# A nanobody against a Solirubrobacterales winged helix-turn-helix protein

The target is a winged helix-turn-helix domain-containing protein from Solirubrobacterales.

Target sequence: MTVPTDAESPYGRPARDRTVLQALVDEPGATLEQLAAATGIAARVLAPTLWRLEEERRVVHEAHRWFATEE

Starting nanobody, numbered sequentially along the chain: QVQLVESGGGLVQAGGTLKLSCAASGSISTINILAWYRQAPGKQRELVASIVRKGSTYYADSVKGRFTISKDNAENTLYLRMNSLKPEDTAVYYCKANIFREGGRESYWGQGTQVTVSS

The predicted pose of the binder on its target:
């Protein structure tokens, strides 16, 4: 992450959230490792991102697999 | 607070078809993810298929192309159609619902329905 964010930065939290959500739309039920491979985002960044998105009710998980709640 | 009751299990020959149902006591339109799990003797319970509220689906590799998950919000029922059944599909099948609540997510499980596939 190279730029402190506003909503339009391609490297900030909103852009990362969109990247993760799109990857889950493209492959519902991806694991953390599959998402890391698909997005290029390190697993240690993805994990807290996914848990935060679940708190925000934008993703849900089952058996270590992740799903976007909206498309 | 949500009760789930599975039905439709039974004995079937290999190559056969079964349709499982999971009737919910409340509206399923607000449930964030519905899933079928199965547990074979001596094995851990495993995710078979899931459907999110808006309809996107997931299938385990072992059942992909043979099983179809679906739901009917008006009937408050989740379904699993199982085609081309194999002895390896023998298990107790469970319905699961997850709801977001103010204290986090809550899970509800059915009691299971036995599926036995004879060779």
């Amino acid at each position: 992450m190279t730029v402190p964010t506003d909503a339009e930065s391609p490297y900030g939290r909103p852009a990362r959230d969109r990247t993760v959500l799109q990857a889950l739309v493209d492959e519902p039920g991806a694991t953390l490792e599959q998402l890391a491979a698909a997005t290029g985002i390190a697993a240690r960044v993805l994990a807290p991102t996914l848990w935060r998105l679940e708190e925000e009710r934008r993703v849900v998980h089952e058996a270590h697999r992740w799903f976007a709640t909206e498309e | 607070q949500v009760q789930l009751v599975e039905s439709g299990g039974g004995l079937v020959q290999a190559g056969g078809t079964l349709k499982l149902s999971c009737a919910a006591s409340g509206s399923i339109s607000t449930i964030n993810i519905l899933a079928w799990y199965r547990q074979a003797p001596g094995k851990q319970r495993e995710l078979v298929a899931s459907i999110v509220r808006k309809g996107s689906t997931y299938y385990a590799d072992s059942v992909k192309g043979r099983f179809t998950i679906s739901k009917d919000n008006a009937e408050n029922t989740l379904y699993l159609r199982m085609n081309s059944l194999k002895p390896e599909d023998t298990a107790v099948y469970y319905c699961k619902a997850n709801i977001f609540r103010e204290g986090g997510r809550e899970s509800y499980w059915g009691q299971g329905t036995q599926v036995t596939v004879s060779s």

All structures and changes in binding described here are computed predictions, not laboratory measurements.

## Around the target's Arg57, Glu62 and Phe67

In this binder, S50M with E102W is predicted to reduce binding. Binder Ser50 only grazes target Phe67, whereas methionine lies against both Phe67 and Glu62. Binder Ile33 loses those same partners, so the methionine may simply displace a useful neighbour. In CDR3, Glu102 brushes target Arg57, and the tryptophan finds no lasting partner. The starting design remains the parent.

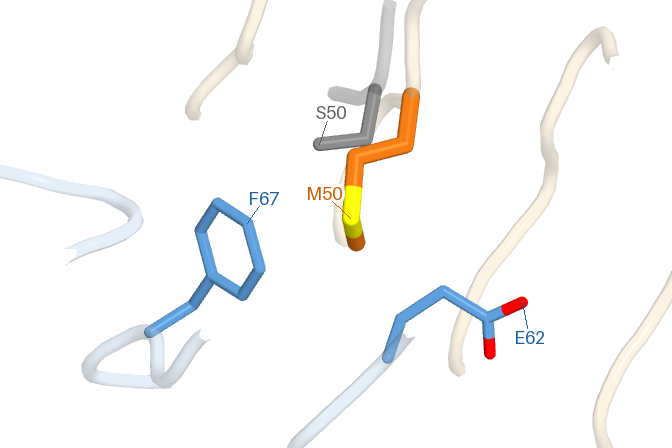
S50M beside target Glu62 and Phe67, with the old side chain gray, the new one orange and target residues blue. Here and below, any dashes link polar atoms that lie close in one sampled model; some don't hold up in repeat predictions, and the text doesn't count them.

Set against the parent, the mutant with T57L and F100N has worse predicted binding and is dropped. Binder position 57 hardly reaches target Pro28 either way. Binder Phe100, however, rests on target Glu54, Arg57, Val60 and Thr69, while asparagine only skims Arg57 and Val60. The backbone hydrogen bond from binder Arg101 to target Arg57 also goes, making the lost ring the likelier cause.

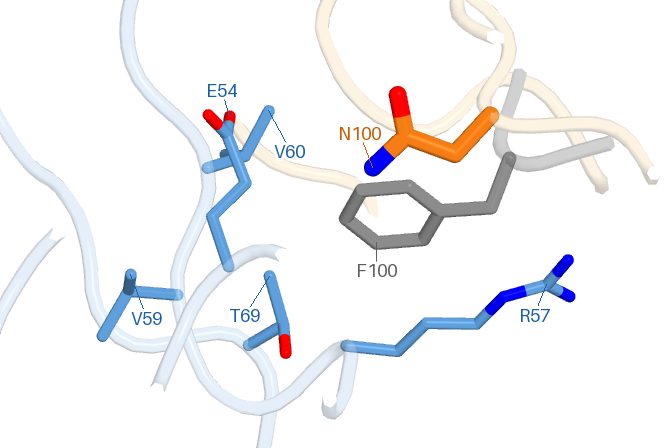
F100N with target Glu54, Arg57, Val59, Val60 and Thr69.

Were the binder to take on I33L and V52T, the expected result would be better binding. Leu33 keeps the isoleucine's contacts with target Glu62 and Phe67 but gives up Val60, and Thr52 sits on Phe67 as valine does. Elsewhere, binder Tyr37 settles against target Glu62, and binder Ser56 against target Pro28. That suggests a subtle reseating, though neither edit can be credited alone. This mutant becomes the parent.

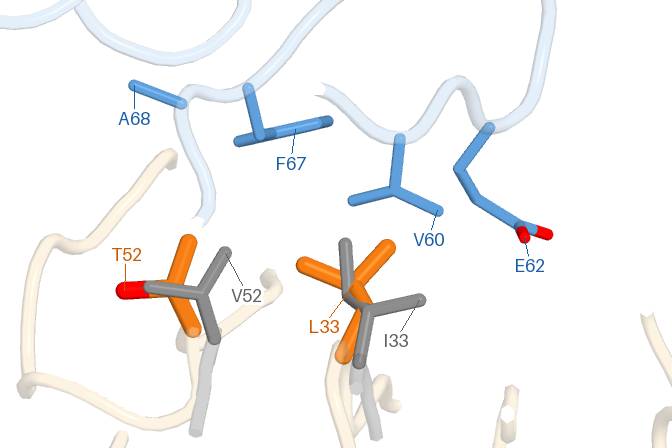
I33L and V52T with target Val60, Glu62, Phe67 and Ala68.

In this parent, K96F with R101L leaves predicted binding about the same. Phenylalanine still touches target Glu62 but cannot form the lysine's salt bridge, and binder Asn98 loses its hydrogen bond to that glutamate. Leu101 preserves the backbone bond to target Arg57, which needs no arginine side chain. A new hydrogen bond from binder Arg53 to the backbone of target Thr69 may offset the losses. Neither edit is kept.

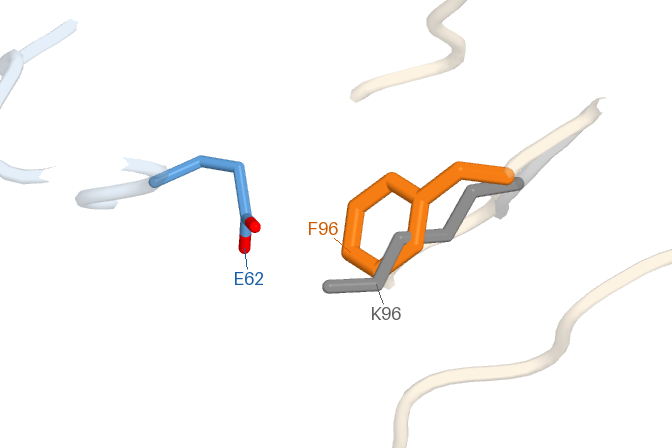
K96F beside target Glu62.

Compared with the parent, L33D with Y58V comes out far worse in the prediction and is discarded. The mutant cannot be placed reliably, so only the old contacts offer clues. Binder Leu33 lies against target Glu62 and Phe67, where aspartate would bring like charges together. Binder Tyr58 covers target Arg65 and Phe67 and hydrogen-bonds to the arginine, and valine has neither its reach nor its hydroxyl.

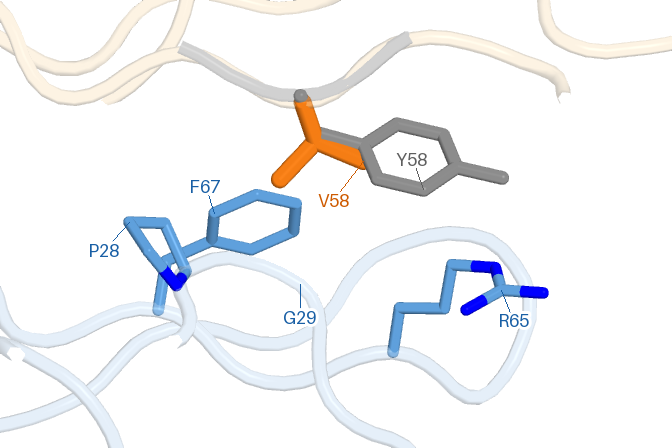
Y58V laid onto the parent's pose, with target Pro28, Gly29, Arg65 and Phe67.

Giving the binder T52A and Y58A would bring a large loss of predicted binding, so the parent stands. Both alanines still touch target Phe67, and binder Leu33 gains target Val60, but the tyrosine's packing and hydrogen bond with target Arg65 vanish. Merely touching Phe67 seems insufficient, although the two truncations cannot be separated.

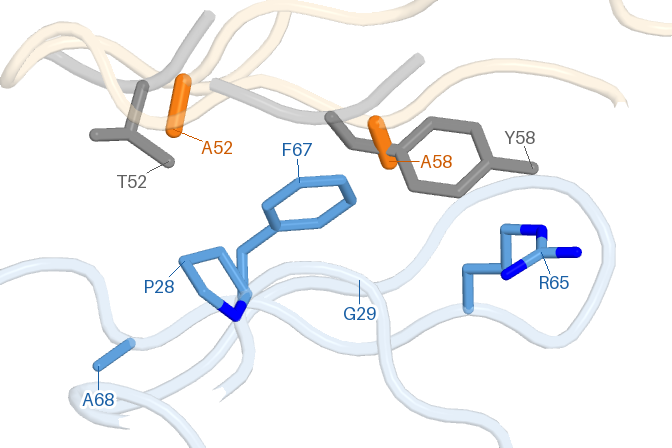
Y58A and T52A with target Pro28, Gly29, Arg65, Phe67 and Ala68.

In this binder, L33W with E102Y sharply reduces predicted binding and is not kept. No trustworthy arrangement of the complex emerges. Binder Glu102 has only a glancing contact with target Arg57 to lose, so suspicion falls on the tryptophan, which may be too bulky for the leucine's place against target Glu62 and Phe67.

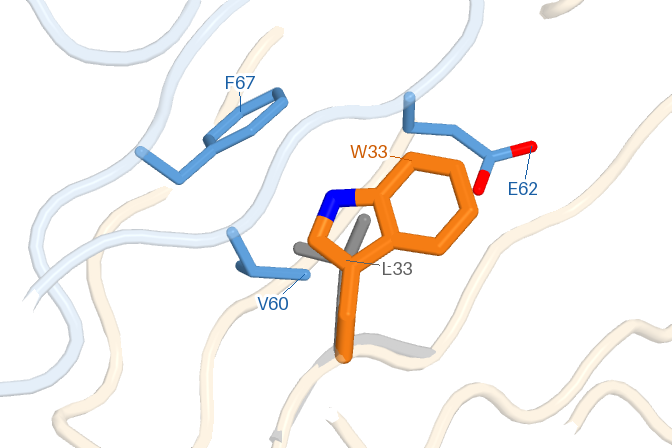
L33W laid onto the parent's pose, with target Val60, Glu62 and Phe67.

## CDR3 and the patch around target Val60

Relative to the parent, F100R with G104E is computed to be far worse and is set aside. Arg100 leaves the phenylalanine's site on target Glu54, Arg57 and Val60 to form a salt bridge with Glu55. Binder Arg101 loses its backbone bond, and binder Ser56 comes away from target Pro28. Position 104 makes no stable contact before or after. The new charge pair apparently cannot make up for what is lost.

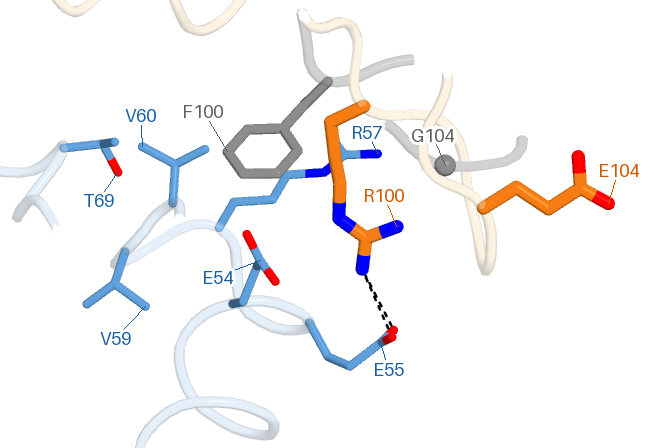
F100R and G104E with target Glu54, Glu55, Arg57, Val59, Val60 and Thr69.

Were the binder to carry K96N and F100M, modelled binding would fall steeply. Methionine reaches the same target residues as the ring, though the Arg101 backbone bond is again missing. Asn96, shorter than lysine and neutral, gives up the salt bridge and scarcely reaches target Glu62, which also loses binder Leu33 and Asn98. Weakening both sites together may explain the size of the drop. The parent is unchanged.

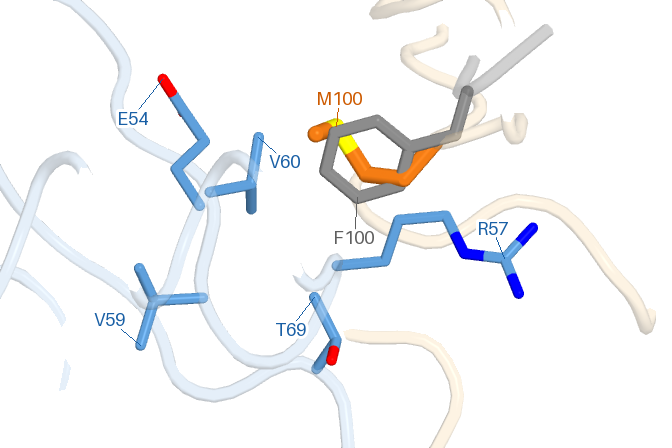
F100M with target Glu54, Arg57, Val59, Val60 and Thr69.

## CDR2 beside target Val25 and Pro28

In this binder, T52V with S56F lowers predicted binding, and neither edit is retained. Phe56 extends the serine's contact with target Pro28 to Val25, Val52 stays on target Phe67, and binder Lys54 gains target Glu70. Across the interface, though, binder Phe100 slips off target Glu54 and Val60. The local gain may come at the expense of CDR3's fit.

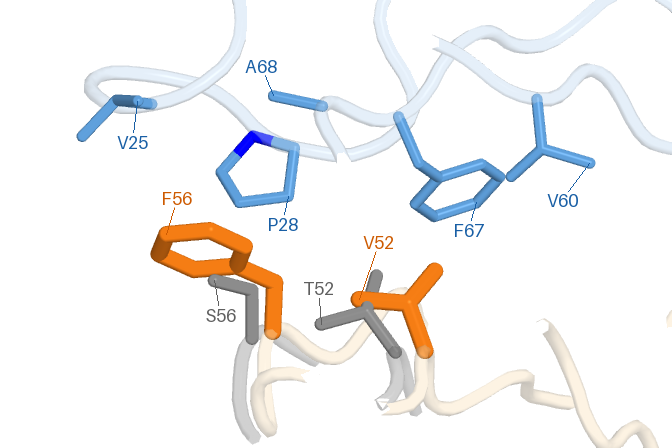
S56F and T52V with target Val25, Pro28, Val60, Phe67 and Ala68.

Set against the parent, S56R is predicted to bind better. Where serine meets only target Pro28, arginine stretches along Val25, Pro28 and Glu70 and forms a salt bridge with the glutamate. Binder Leu33 also picks up target Val60. A long aliphatic stem with a positive tip seems well suited to a nonpolar patch beside an acidic terminus. This mutant is the new parent.

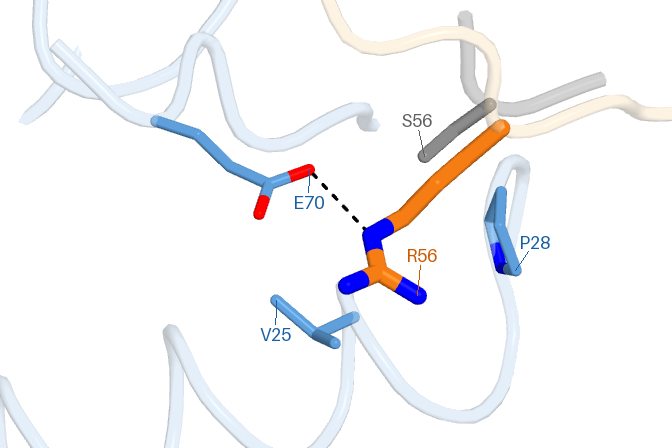
S56R with target Val25, Pro28 and Glu70.

## From target Val60 to the C-terminus

Were the binder to adopt N32V and S107D, predicted binding would improve. Val32 trades the asparagine's hydrogen bond with target Glu71 for packing against Val60 and Thr69. CDR2 changes partners too: binder Arg53 takes over the salt bridge to target Glu70 from Arg56, which now bonds to the backbone of target Glu71. Binder Ser107 has no lasting contact, and aspartate puts a like charge near target Glu62. Valine is therefore the more plausible contributor, though it is not tested alone. Both edits pass into the parent.

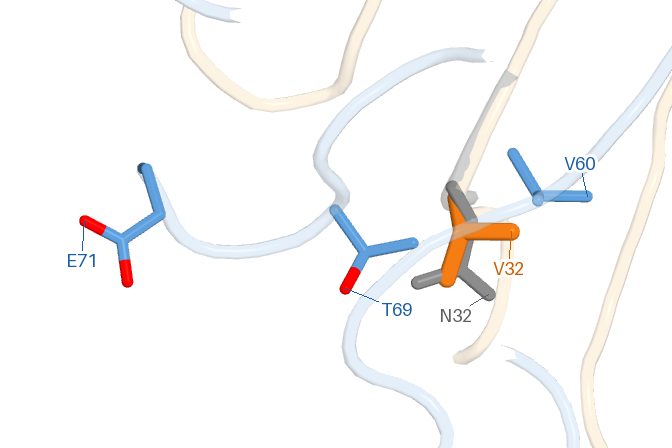
N32V with target Val60, Thr69 and Glu71.

In this parent, V32T with F100V is expected to weaken binding and is dropped. Thr32 keeps the valine's contacts with target Val60 and Thr69. Val100 holds target Arg57 and Val60 but falls short of Glu54, and hydrogen bonds from binder Asn98, Arg101 and Arg105 are lost. The larger ring may help position the rest of CDR3.

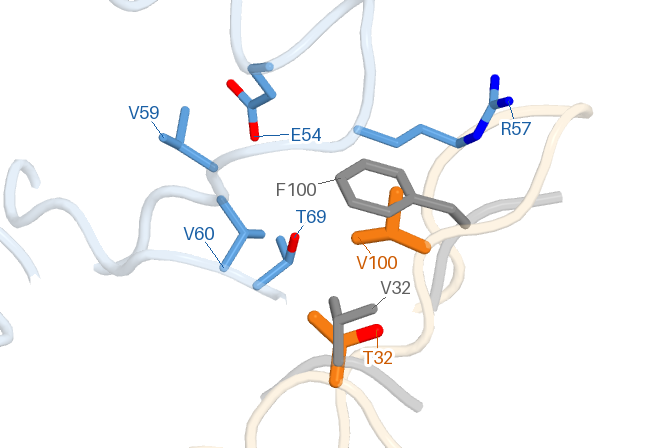
F100V and V32T with target Glu54, Arg57, Val59, Val60 and Thr69.

Next to the parent, the mutant with T52W and R53S has far worse computed binding and is rejected. Trp52 keeps target Phe67 and adds Pro28 and a hydrogen bond to the Ala68 backbone. Ser53 exchanges the salt bridge with target Glu70 for a bond to the Thr69 backbone. Binder Tyr37, Ser50 and Lys54 all lose packing, so crowding, lost charge or both may be responsible.

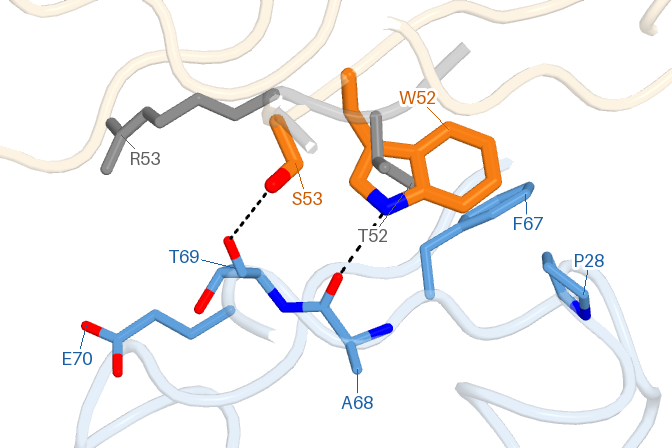
T52W and R53S with target Pro28, Phe67, Ala68, Thr69 and Glu70.

Introducing R53Y and R56S would cause a large loss of predicted binding, so the parent stays. Tyr53 finds no stable contact to replace the salt bridge with target Glu70. Ser56 retains target Pro28 but loses Val25 and Glu71, while binder Val32 and Lys54 let go of target Thr69 and Glu70. Removing both arginines appears to release the target's acidic end.

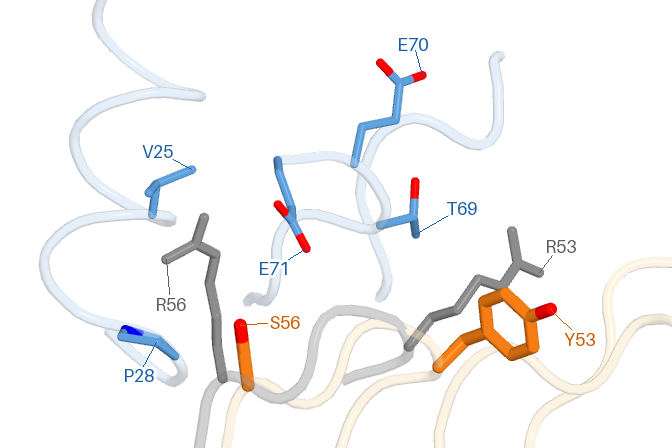
R56S and R53Y with target Val25, Pro28, Thr69, Glu70 and Glu71.

In this binder, F100N alone reduces predicted binding and is not kept. Of the ring's target partners, Glu54, Arg57 and Val60, asparagine retains only Arg57. Binder Tyr37 also loses its packing against target Glu62, and binder Arg53 and Lys54 lose target Glu70. This single edit isolates position 100 and suggests that its ring steadies contacts well beyond its own.

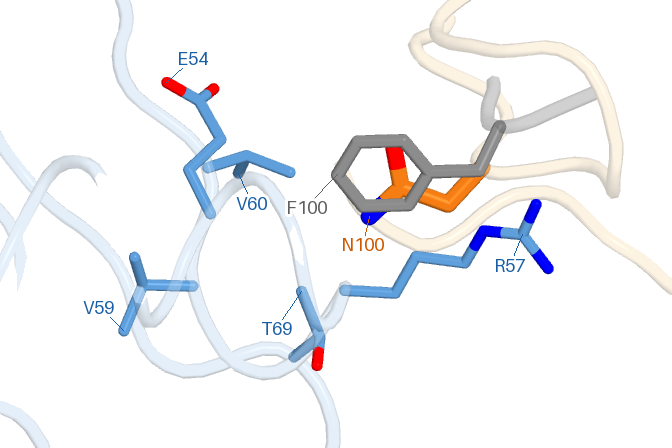
F100N with target Glu54, Arg57, Val59, Val60 and Thr69.

## The whole interface

The best design carries N32V, I33L, V52T, S56R and S107D. Its interface is confidently modelled, and it is predicted to bind far better than the starting nanobody.

Final sequence: QVQLVESGGGLVQAGGTLKLSCAASGSISTIVLLAWYRQAPGKQRELVASITRKGRTYYADSVKGRFTISKDNAENTLYLRMNSLKPEDTAVYYCKANIFREGGREDYWGQGTQVTVSS

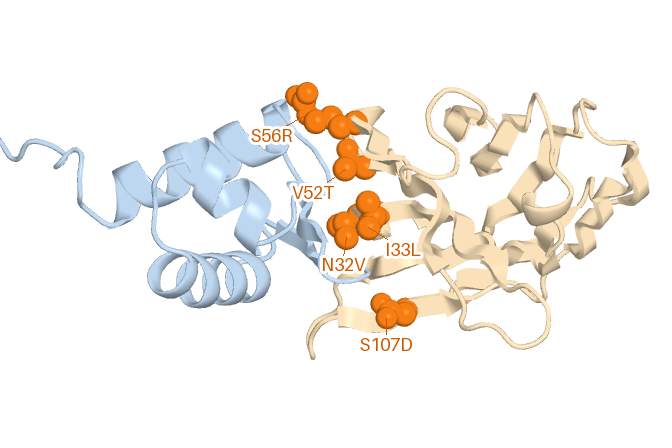
The final complex, with the target pale blue, the binder pale orange and side chains that differ from the start as orange spheres.

The predictions favor a binder that covers target Val60 and Phe67 with moderately sized side chains: valine at 32, leucine at 33 and threonine at 52. They also favor two aromatic anchors, binder Tyr58 on target Arg65 and Phe67, and binder Phe100 on target Glu54, Arg57 and Val60. Every mutant that replaces either ring fares worse, though only Phe100 is tested alone.

Around this packing, they favor positive charge facing the target's acids. Binder Arg53 and Arg56 engage target Glu70 and Glu71, and Arg56 is the one gain traceable to a single edit. Binder Tyr37, Lys96, Asn98 and Arg105 give target Glu62 hydrogen bonds and salt bridges, although the lysine's bridge appears dispensable in one mutant. Binder position 101 contributes through its backbone.

The changes to avoid, judging mostly from paired edits, are added bulk at binder positions 33, 50 and 52, an acid at 33, loss of either anchoring ring and removal of the CDR2 arginines. A new local contact counts for little in these predictions when established ones are lost along with it.